# Editing a nanobody against a DUF6894 protein

The target was a DUF6894 domain-containing protein from Bradyrhizobium.

Target sequence: MALYYFDTRDNDYFVPDDIGVEIATFDQVKLAASQAMADFAKDVLPGSVVRILSIEVRDSSGPVLRVVLRFEIEHQLAH

Starting nanobody, numbered sequentially along its chain: EVQLLESGGGEVQPGGSLRLSCAASGFTLGGFPMSWYRQAPGKQREWVSTIYFAGLTRYAESVKGRFTISRDNAKNTLYLQMSSLRAEDTAVYYCARPERTENPDARTAPYVWGQGTLVTVKP

Computed backbone of the complex, before any changes:
């Protein structure tokens, strides 16, 4: 078990994680970060036109993983 | 406006159970890590438990195996199920959400706090 911190970024807004969560393996960290991005996007993207989200994972030694989602709605018109 | 409102506190016998609720408004609860803290008389506020995205949870050693944090995103509500309660669990319980910051180098954030709900475990 190691302690990982899951910081979140939403455009210019940032929420640092000062608690952390114990996870046994790095493969489990990758899965958790991917699931976290899915949950985060579901809650914040409806109504957005352009948005950049990230889940930024740290351990005691510093950054270890970053999951990024770039979201954009492009209006397509035929003239 | 962001608001958190705790409920479900009360008096209970040792070994008993209570379920605390925290109703969130002004934001979507599922978009944040959510925490419970508690403050006993004459002591500093202490961290109890946190629930993250993807259902990941963490507990203070003093409550592991006795308390369960959960949330219902459809009701925008955070829960703390407390069992095997002890006298030392007597405290005002607060739910908390970290504030967002525009400081890209921040390692901590201030928290938004509820007003708290009192849990009294009779001696």

All structures and changes in binding described here came from prediction, not from measurement.

## Round 1: R107Y

R107Y replaced a CDR3 arginine that lay against the target's Arg58, with their positive charges close together. Predicted binding after the edit remained comparable, and the starting design stayed as the baseline. Tyr107 touched the target's Phe14 and Arg58, while binder Phe53 reached target Phe40. Relieving the charge repulsion apparently counted for little.

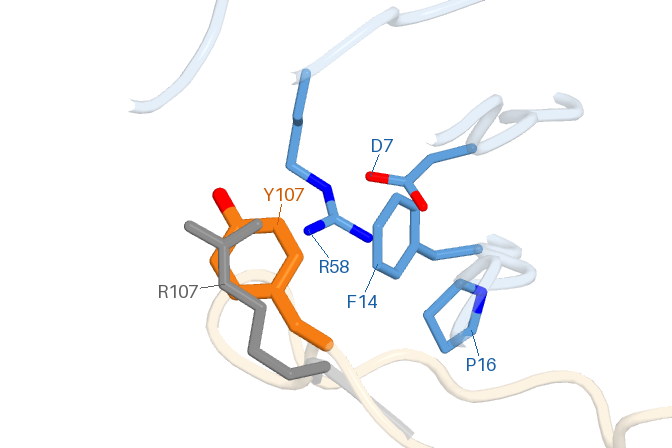
R107Y, with the old side chain in gray, the new one in orange, and target residues Asp7, Phe14, Pro16 and Arg58 in blue. The close-ups each come from a single predicted structure, whose polar contacts are dashed; some don't hold up in repeat predictions, and the text doesn't count them.

## Round 2: G31A

G31A added a methyl group to a CDR1 glycine whose backbone hydrogen-bonded to target Asp43. The prediction was that this strengthened binding, and it entered the baseline. Ala31 only grazed the target's Phe40, Asp43 and Val44, without that hydrogen bond, and binder Phe53 gained contact with Phe40. Alanine is less flexible than glycine and may have steadied the loop beside the target helix.

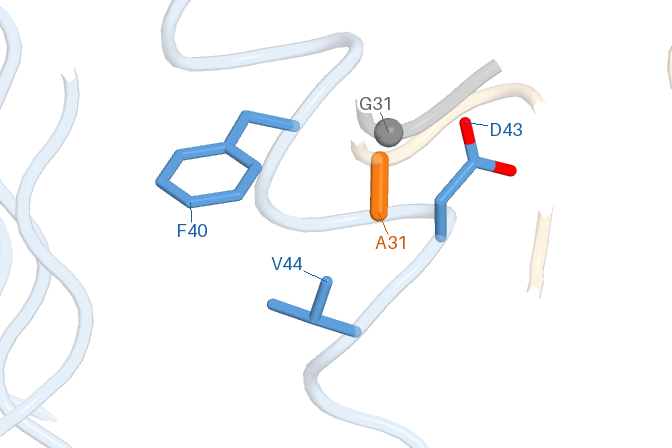
G31A beside target Phe40, Asp43 and Val44.

## Round 3: R100L

R100L put leucine in place of a CDR3 arginine that rested on the target's Tyr13 and Val15. In terms of predicted binding, it was a step backward and was dropped. Leu100 kept Tyr13 but lost Val15, although binder Thr108 now met target Asp18. A purely hydrophobic side chain may have suited this site less well than one with a polar end.

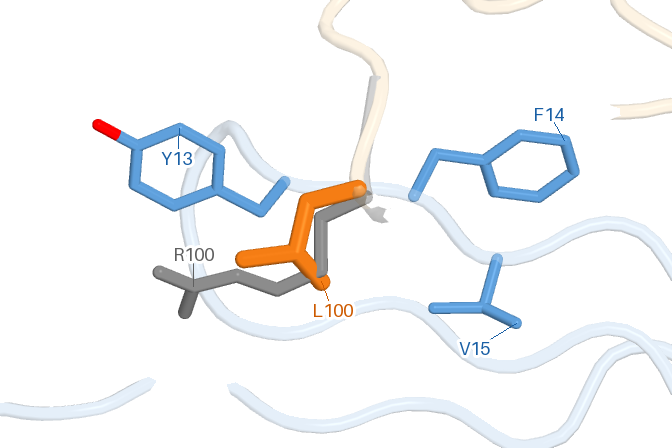
R100L with target Tyr13, Phe14 and Val15.

## Round 4: A31V and Y52D

A31V enlarged the CDR1 alanine that grazed the target helix. Y52D replaced a CDR2 tyrosine that lay against the target's Asp17 and Val21 and hydrogen-bonded to Asp17 and the Gly20 backbone. The pair seemed to hurt modelled binding severely and was discarded. The binder could not be placed reliably, so its new contacts were unknown. Repulsion between Asp52 and target Asp17 was plausible, but Val31 could also have contributed.

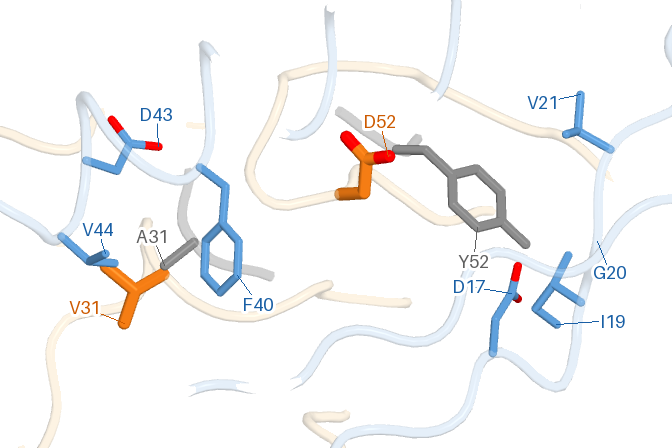
Y52D and A31V, with target residues including Asp17, Gly20, Val21, Phe40 and Asp43.

## Round 5: F53W

F53W enlarged a CDR2 ring that sat against the target's Thr8, Ala36, Asp39 and Phe40. The edit was worth a look, because it improved predicted binding, and it joined the baseline. Trp53 had the same partners, while binder Tyr52 and Leu56 reached target Phe6, and Leu56 also met target Ala32. The broader indole probably filled the space between the target's strand and helix more completely.

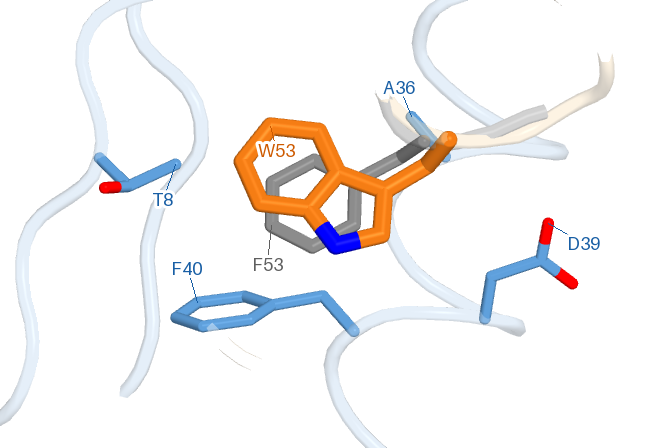
F53W among target Thr8, Ala36, Asp39 and Phe40.

## Round 6: G30L

G30L gave a side chain to a CDR1 glycine that just brushed target Asp43. The change seemed to hurt predicted binding and was not kept. Leu30 leaned on target Asp39, and its CDR1 neighbors gained contacts with Asp43. However, binder Ala54 lost its backbone hydrogen bond to Asp39, and binder Trp53 and Tyr52 lost target Phe40 and Phe6, respectively. The added bulk may have unseated CDR2.

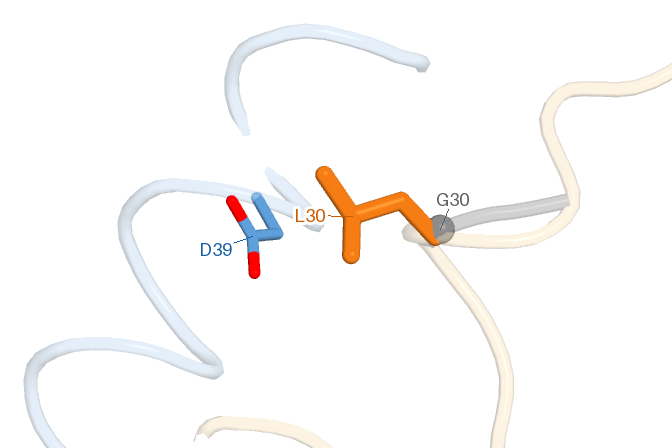
G30L near target Asp39, with the old binder laid onto the new pose.

## Round 7: T28K and R100D

T28K changed a CDR1 threonine that touched target Asp43. R100D reversed the charge of the CDR3 arginine that lay on the target's Tyr13 and Val15, formed a salt bridge with Asp10 and sat near Arg51. Computed binding after both edits remained comparable, so the baseline stood. Lys28 hardly reached Asp43, and Asp100 kept only Tyr13. Either position 100 tolerated a polar replacement better than leucine, or the two edits offset each other.

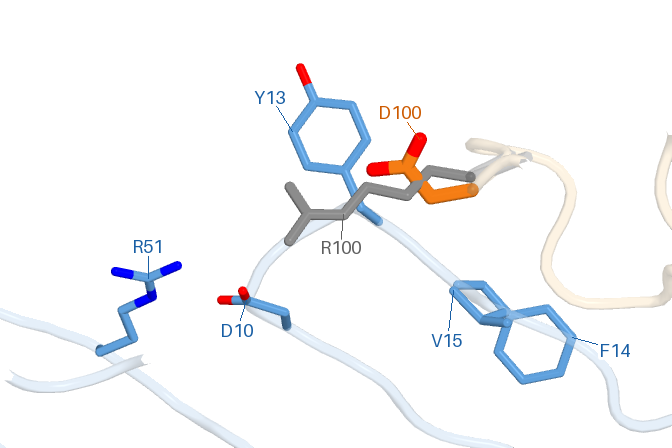
R100D with target Asp10, Tyr13, Phe14, Val15 and Arg51.

## Round 8: T108I

T108I placed a hydrophobic side chain in CDR3, where threonine had skimmed the target's Pro16 and Asp18. The expectation was that it left binding unchanged, and it was not adopted. Ile108 made equally light contact. Elsewhere, binder Thr50 met target Ile19, and binder Tyr52 traded packing on target Gly20 for Val21. Position 108 was probably too peripheral to matter much.

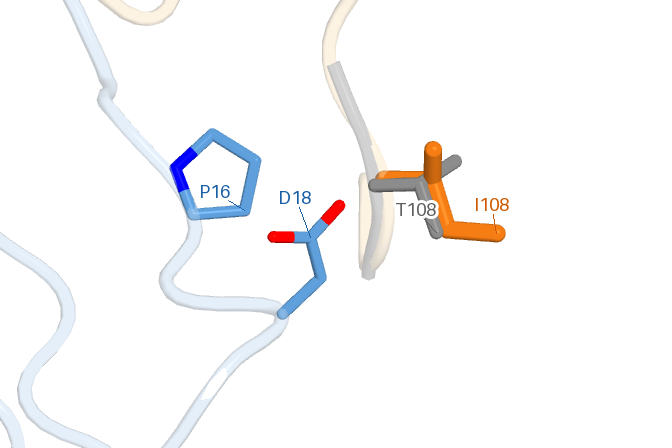
T108I beside target Pro16 and Asp18.

## Round 9: T50M

T50M lengthened a CDR2 residue that scarcely reached target Ile19. For predicted binding, this was a step back from the baseline, so threonine stayed. Met50 settled against Ile19, with no contact lost elsewhere. The contacts did not explain the decline, though confining a long, flexible side chain can carry a cost.

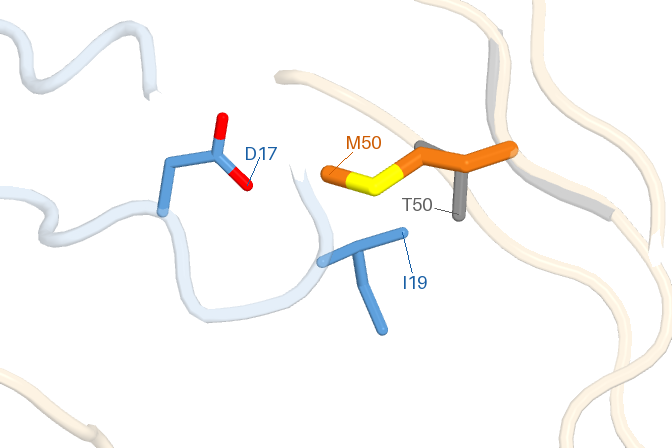
T50M near target Asp17 and Ile19.

## Round 10: R58Y

R58Y replaced the binder's own Arg58, in CDR2, which touched target Leu3 and hydrogen-bonded to the backbone of target Ile19. It appeared to hurt computed binding badly and was rejected. Tyr58 spread over the target's Leu3, Gly20, Val21 and Glu22 and hydrogen-bonded to Glu22 instead of Ile19, while binder Leu56 lost target Ala32. These contacts did not account for so large a loss; the rigid ring may have fitted only with strain.

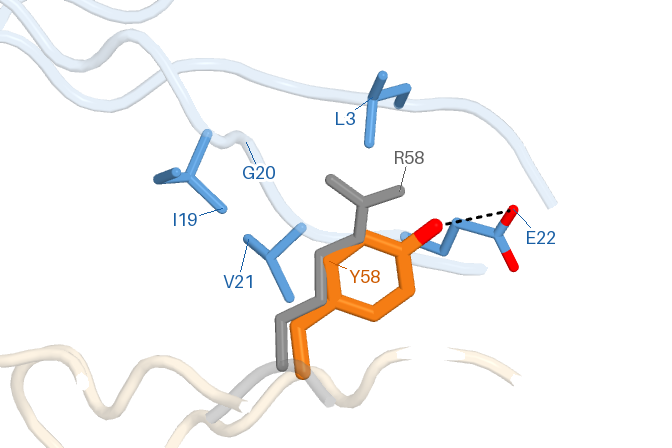
R58Y with target Leu3 and Ile19 through Glu22.

## Round 11: G30Y

G30Y put an aromatic ring on the CDR1 glycine that lightly touched target Asp43. The edit was notable because it impaired predicted binding, and glycine was retained. Like leucine, Tyr30 pressed on target Asp39. Again binder Ala54 lost its hydrogen bond to Asp39, and binder Trp53 and Tyr52 parted from target Phe40 and Phe6. The same disruption from two different side chains suggested that bulk was the problem.

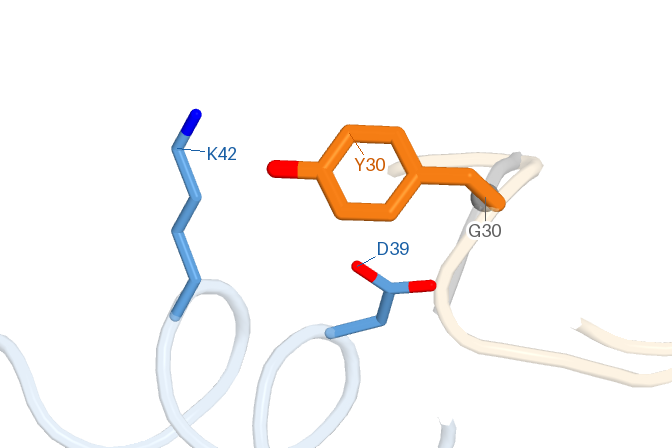
G30Y near target Asp39 and Lys42, with the old binder superimposed on the new pose.

## Round 12: A31K and Y111T

A31K replaced the CDR1 alanine that grazed the target's Phe40, Asp43 and Val44. Y111T shortened a CDR3 tyrosine that lay against target Asp18 and hydrogen-bonded to it. The combination seemed to do great harm to predicted binding and was dropped. Lys31 touched Asp43 and Val44 but approached the positive target Arg51, and Thr111 found no lasting partner. CDR2 also lost contacts with target Phe6 and Phe40. Repulsion, crowding or the missing tyrosine could each have contributed.

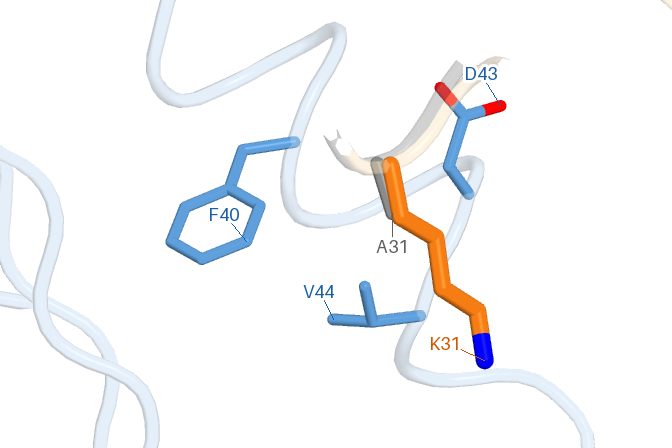
A31K beside target Phe40, Asp43 and Val44.

## Round 13: T108V

T108V swapped a hydroxyl for a methyl group on the CDR3 threonine that skimmed target Pro16 and Asp18. Modelled binding remained comparable, and the baseline was unchanged. Val108 touched the same residues just as faintly. As with isoleucine, extra hydrophobicity probably offered little where the side chain hardly met the target.

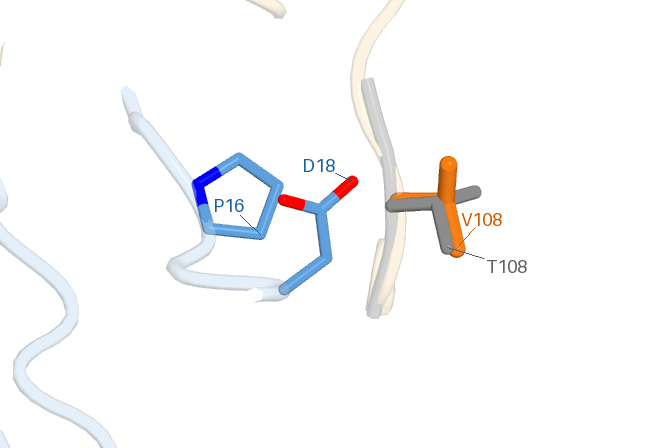
T108V next to target Pro16 and Asp18.

## Round 14: E99D and A106I

E99D and A106I both fell in CDR3, where Glu99 brushed the target's Phe14 and Val15, and Ala106 rested on Phe14. The prediction was that the pair weakened binding, so neither was kept. Asp99 only grazed Phe14, and Ile106 sat loosely by Phe14 and target Pro16, although the backbone of binder Ala109 gained a hydrogen bond to target Asp18. The fit around Phe14 may have slackened through either edit.

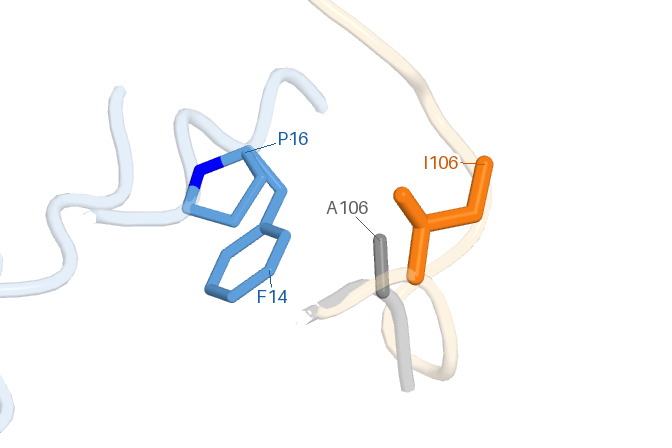
A106I with target Phe14 and Pro16.

## Round 15: T28R and A109H

T28R replaced the CDR1 threonine touching target Asp43, and A109H the CDR3 alanine touching target Pro16. In terms of predicted binding, the pair was an improvement, and both entered the baseline. Arg28 formed a salt bridge with Asp43. His109 hydrogen-bonded to the Pro16 backbone and lay against Pro16 and target Asp18. Each plausibly supplied a partner for a polar target group, but neither was tested alone.

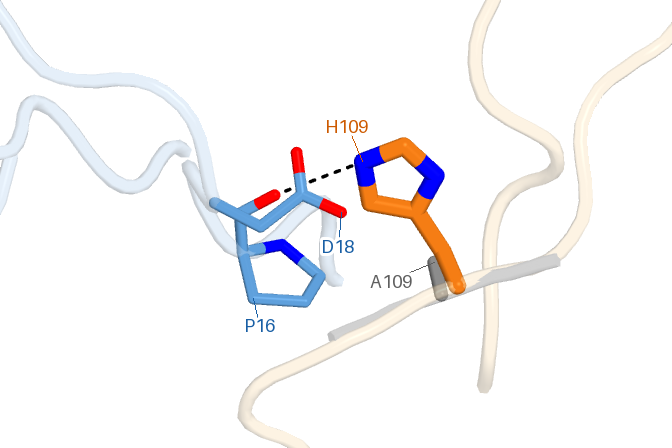
A109H beside target Pro16 and Asp18.

## Round 16: W53F

W53F restored the original CDR2 phenylalanine where tryptophan touched the target's Thr8, Ala36, Asp39 and Phe40. The reversal seemed to hurt predicted binding greatly, so tryptophan stayed. Phe53 kept the same partners, but binder Leu56 lost target Phe6. Together with round 5, this suggested that the larger ring both filled its site better and helped to position its neighbors.

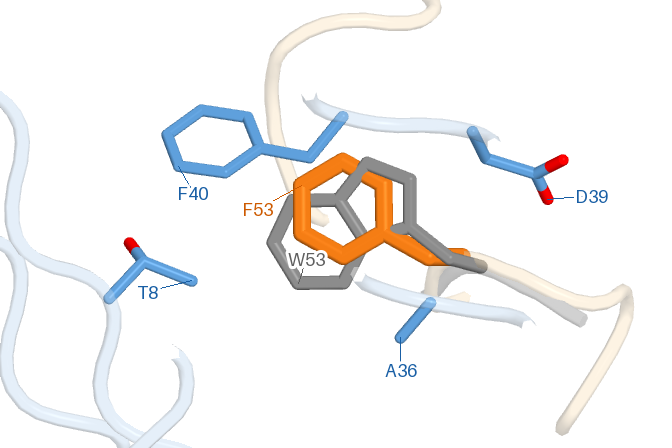
W53F among target Thr8, Ala36, Asp39 and Phe40.

## Round 17: Y52R

Y52R replaced the CDR2 tyrosine that lay on the target's Asp17 and Val21 and hydrogen-bonded to Asp17 and the Gly20 backbone. It deserved attention because it impaired computed binding, and it was set aside. Arg52 made a salt bridge with Asp17 and kept the Gly20 bond, while binder Arg28 gained a hydrogen bond to the backbone of target Asp43. The ring's packing was gone, however, and charge pairing apparently could not replace it.

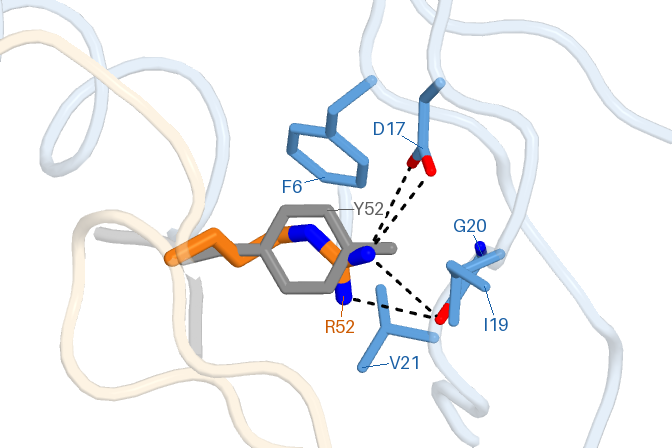
Y52R with target Phe6, Asp17, Ile19, Gly20 and Val21.

## Round 18: R58Q

R58Q neutralized the CDR2 arginine that touched target Leu3 and hydrogen-bonded to the backbone of target Ile19. The change seemed to do nothing to predicted binding and was not adopted. Gln58 simply rested on Ile19, binder Ala54 reached target Ala32, and binder Tyr111 lost its hydrogen bond to target Asp18. Arginine's interactions thus looked replaceable, pointing to tyrosine's shape as the likelier problem in round 10.

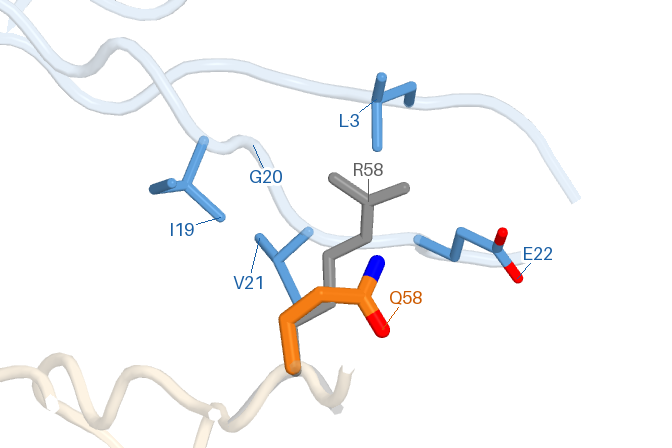
R58Q with target Leu3 and Ile19 through Glu22.

## The final design

The best design carried T28R, G31A, F53W and A109H. It was predicted to bind far better than the starting nanobody, and its interface was modelled with confidence.

Final sequence: EVQLLESGGGEVQPGGSLRLSCAASGFRLGAFPMSWYRQAPGKQREWVSTIYWAGLTRYAESVKGRFTISRDNAKNTLYLQMSSLRAEDTAVYYCARPERTENPDARTHPYVWGQGTLVTVKP

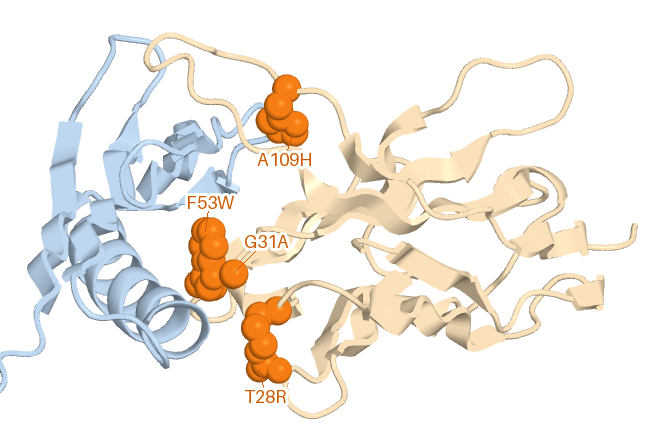
The whole final complex, with the target in pale blue, the binder in pale orange, and side chains that differ from the start as orange spheres.

## What this target wants from a binder

The predictions favored an aromatic core in CDR2: tryptophan at 53 against the target's Thr8, Ala36, Asp39 and Phe40, and tyrosine at 52, combining packing with hydrogen bonds around target Asp17 and Gly20. Beside them, binder Ala54 hydrogen-bonded to target Asp39, and binder Leu56 covered target Phe6 and Val21. Binder position 58 accepted flexible, polar arginine or glutamine.

In CDR1, they favored small residues along the target helix, with glycine at 30 and alanine at 31. Arg28 facing target Asp43 and CDR3 His109 facing target Pro16 were favored as a pair. The rest of CDR3 followed the target from Tyr13 to Asp18, with a backbone hydrogen bond between binder Thr101 and target Phe14. Arginine fared better than leucine at 100, while the edits at 107 and 108 made little difference.

The predictions disfavored bulk at binder position 30, methionine at 50, loss of the ring at 52, a smaller ring at 53 and tyrosine at 58. Larger residues at 31 and the edits Y111T, E99D and A106I appeared only in unfavorable pairs, so their separate effects remained unknown. An added contact often brought no predicted benefit, especially when it disturbed the fit of CDR2.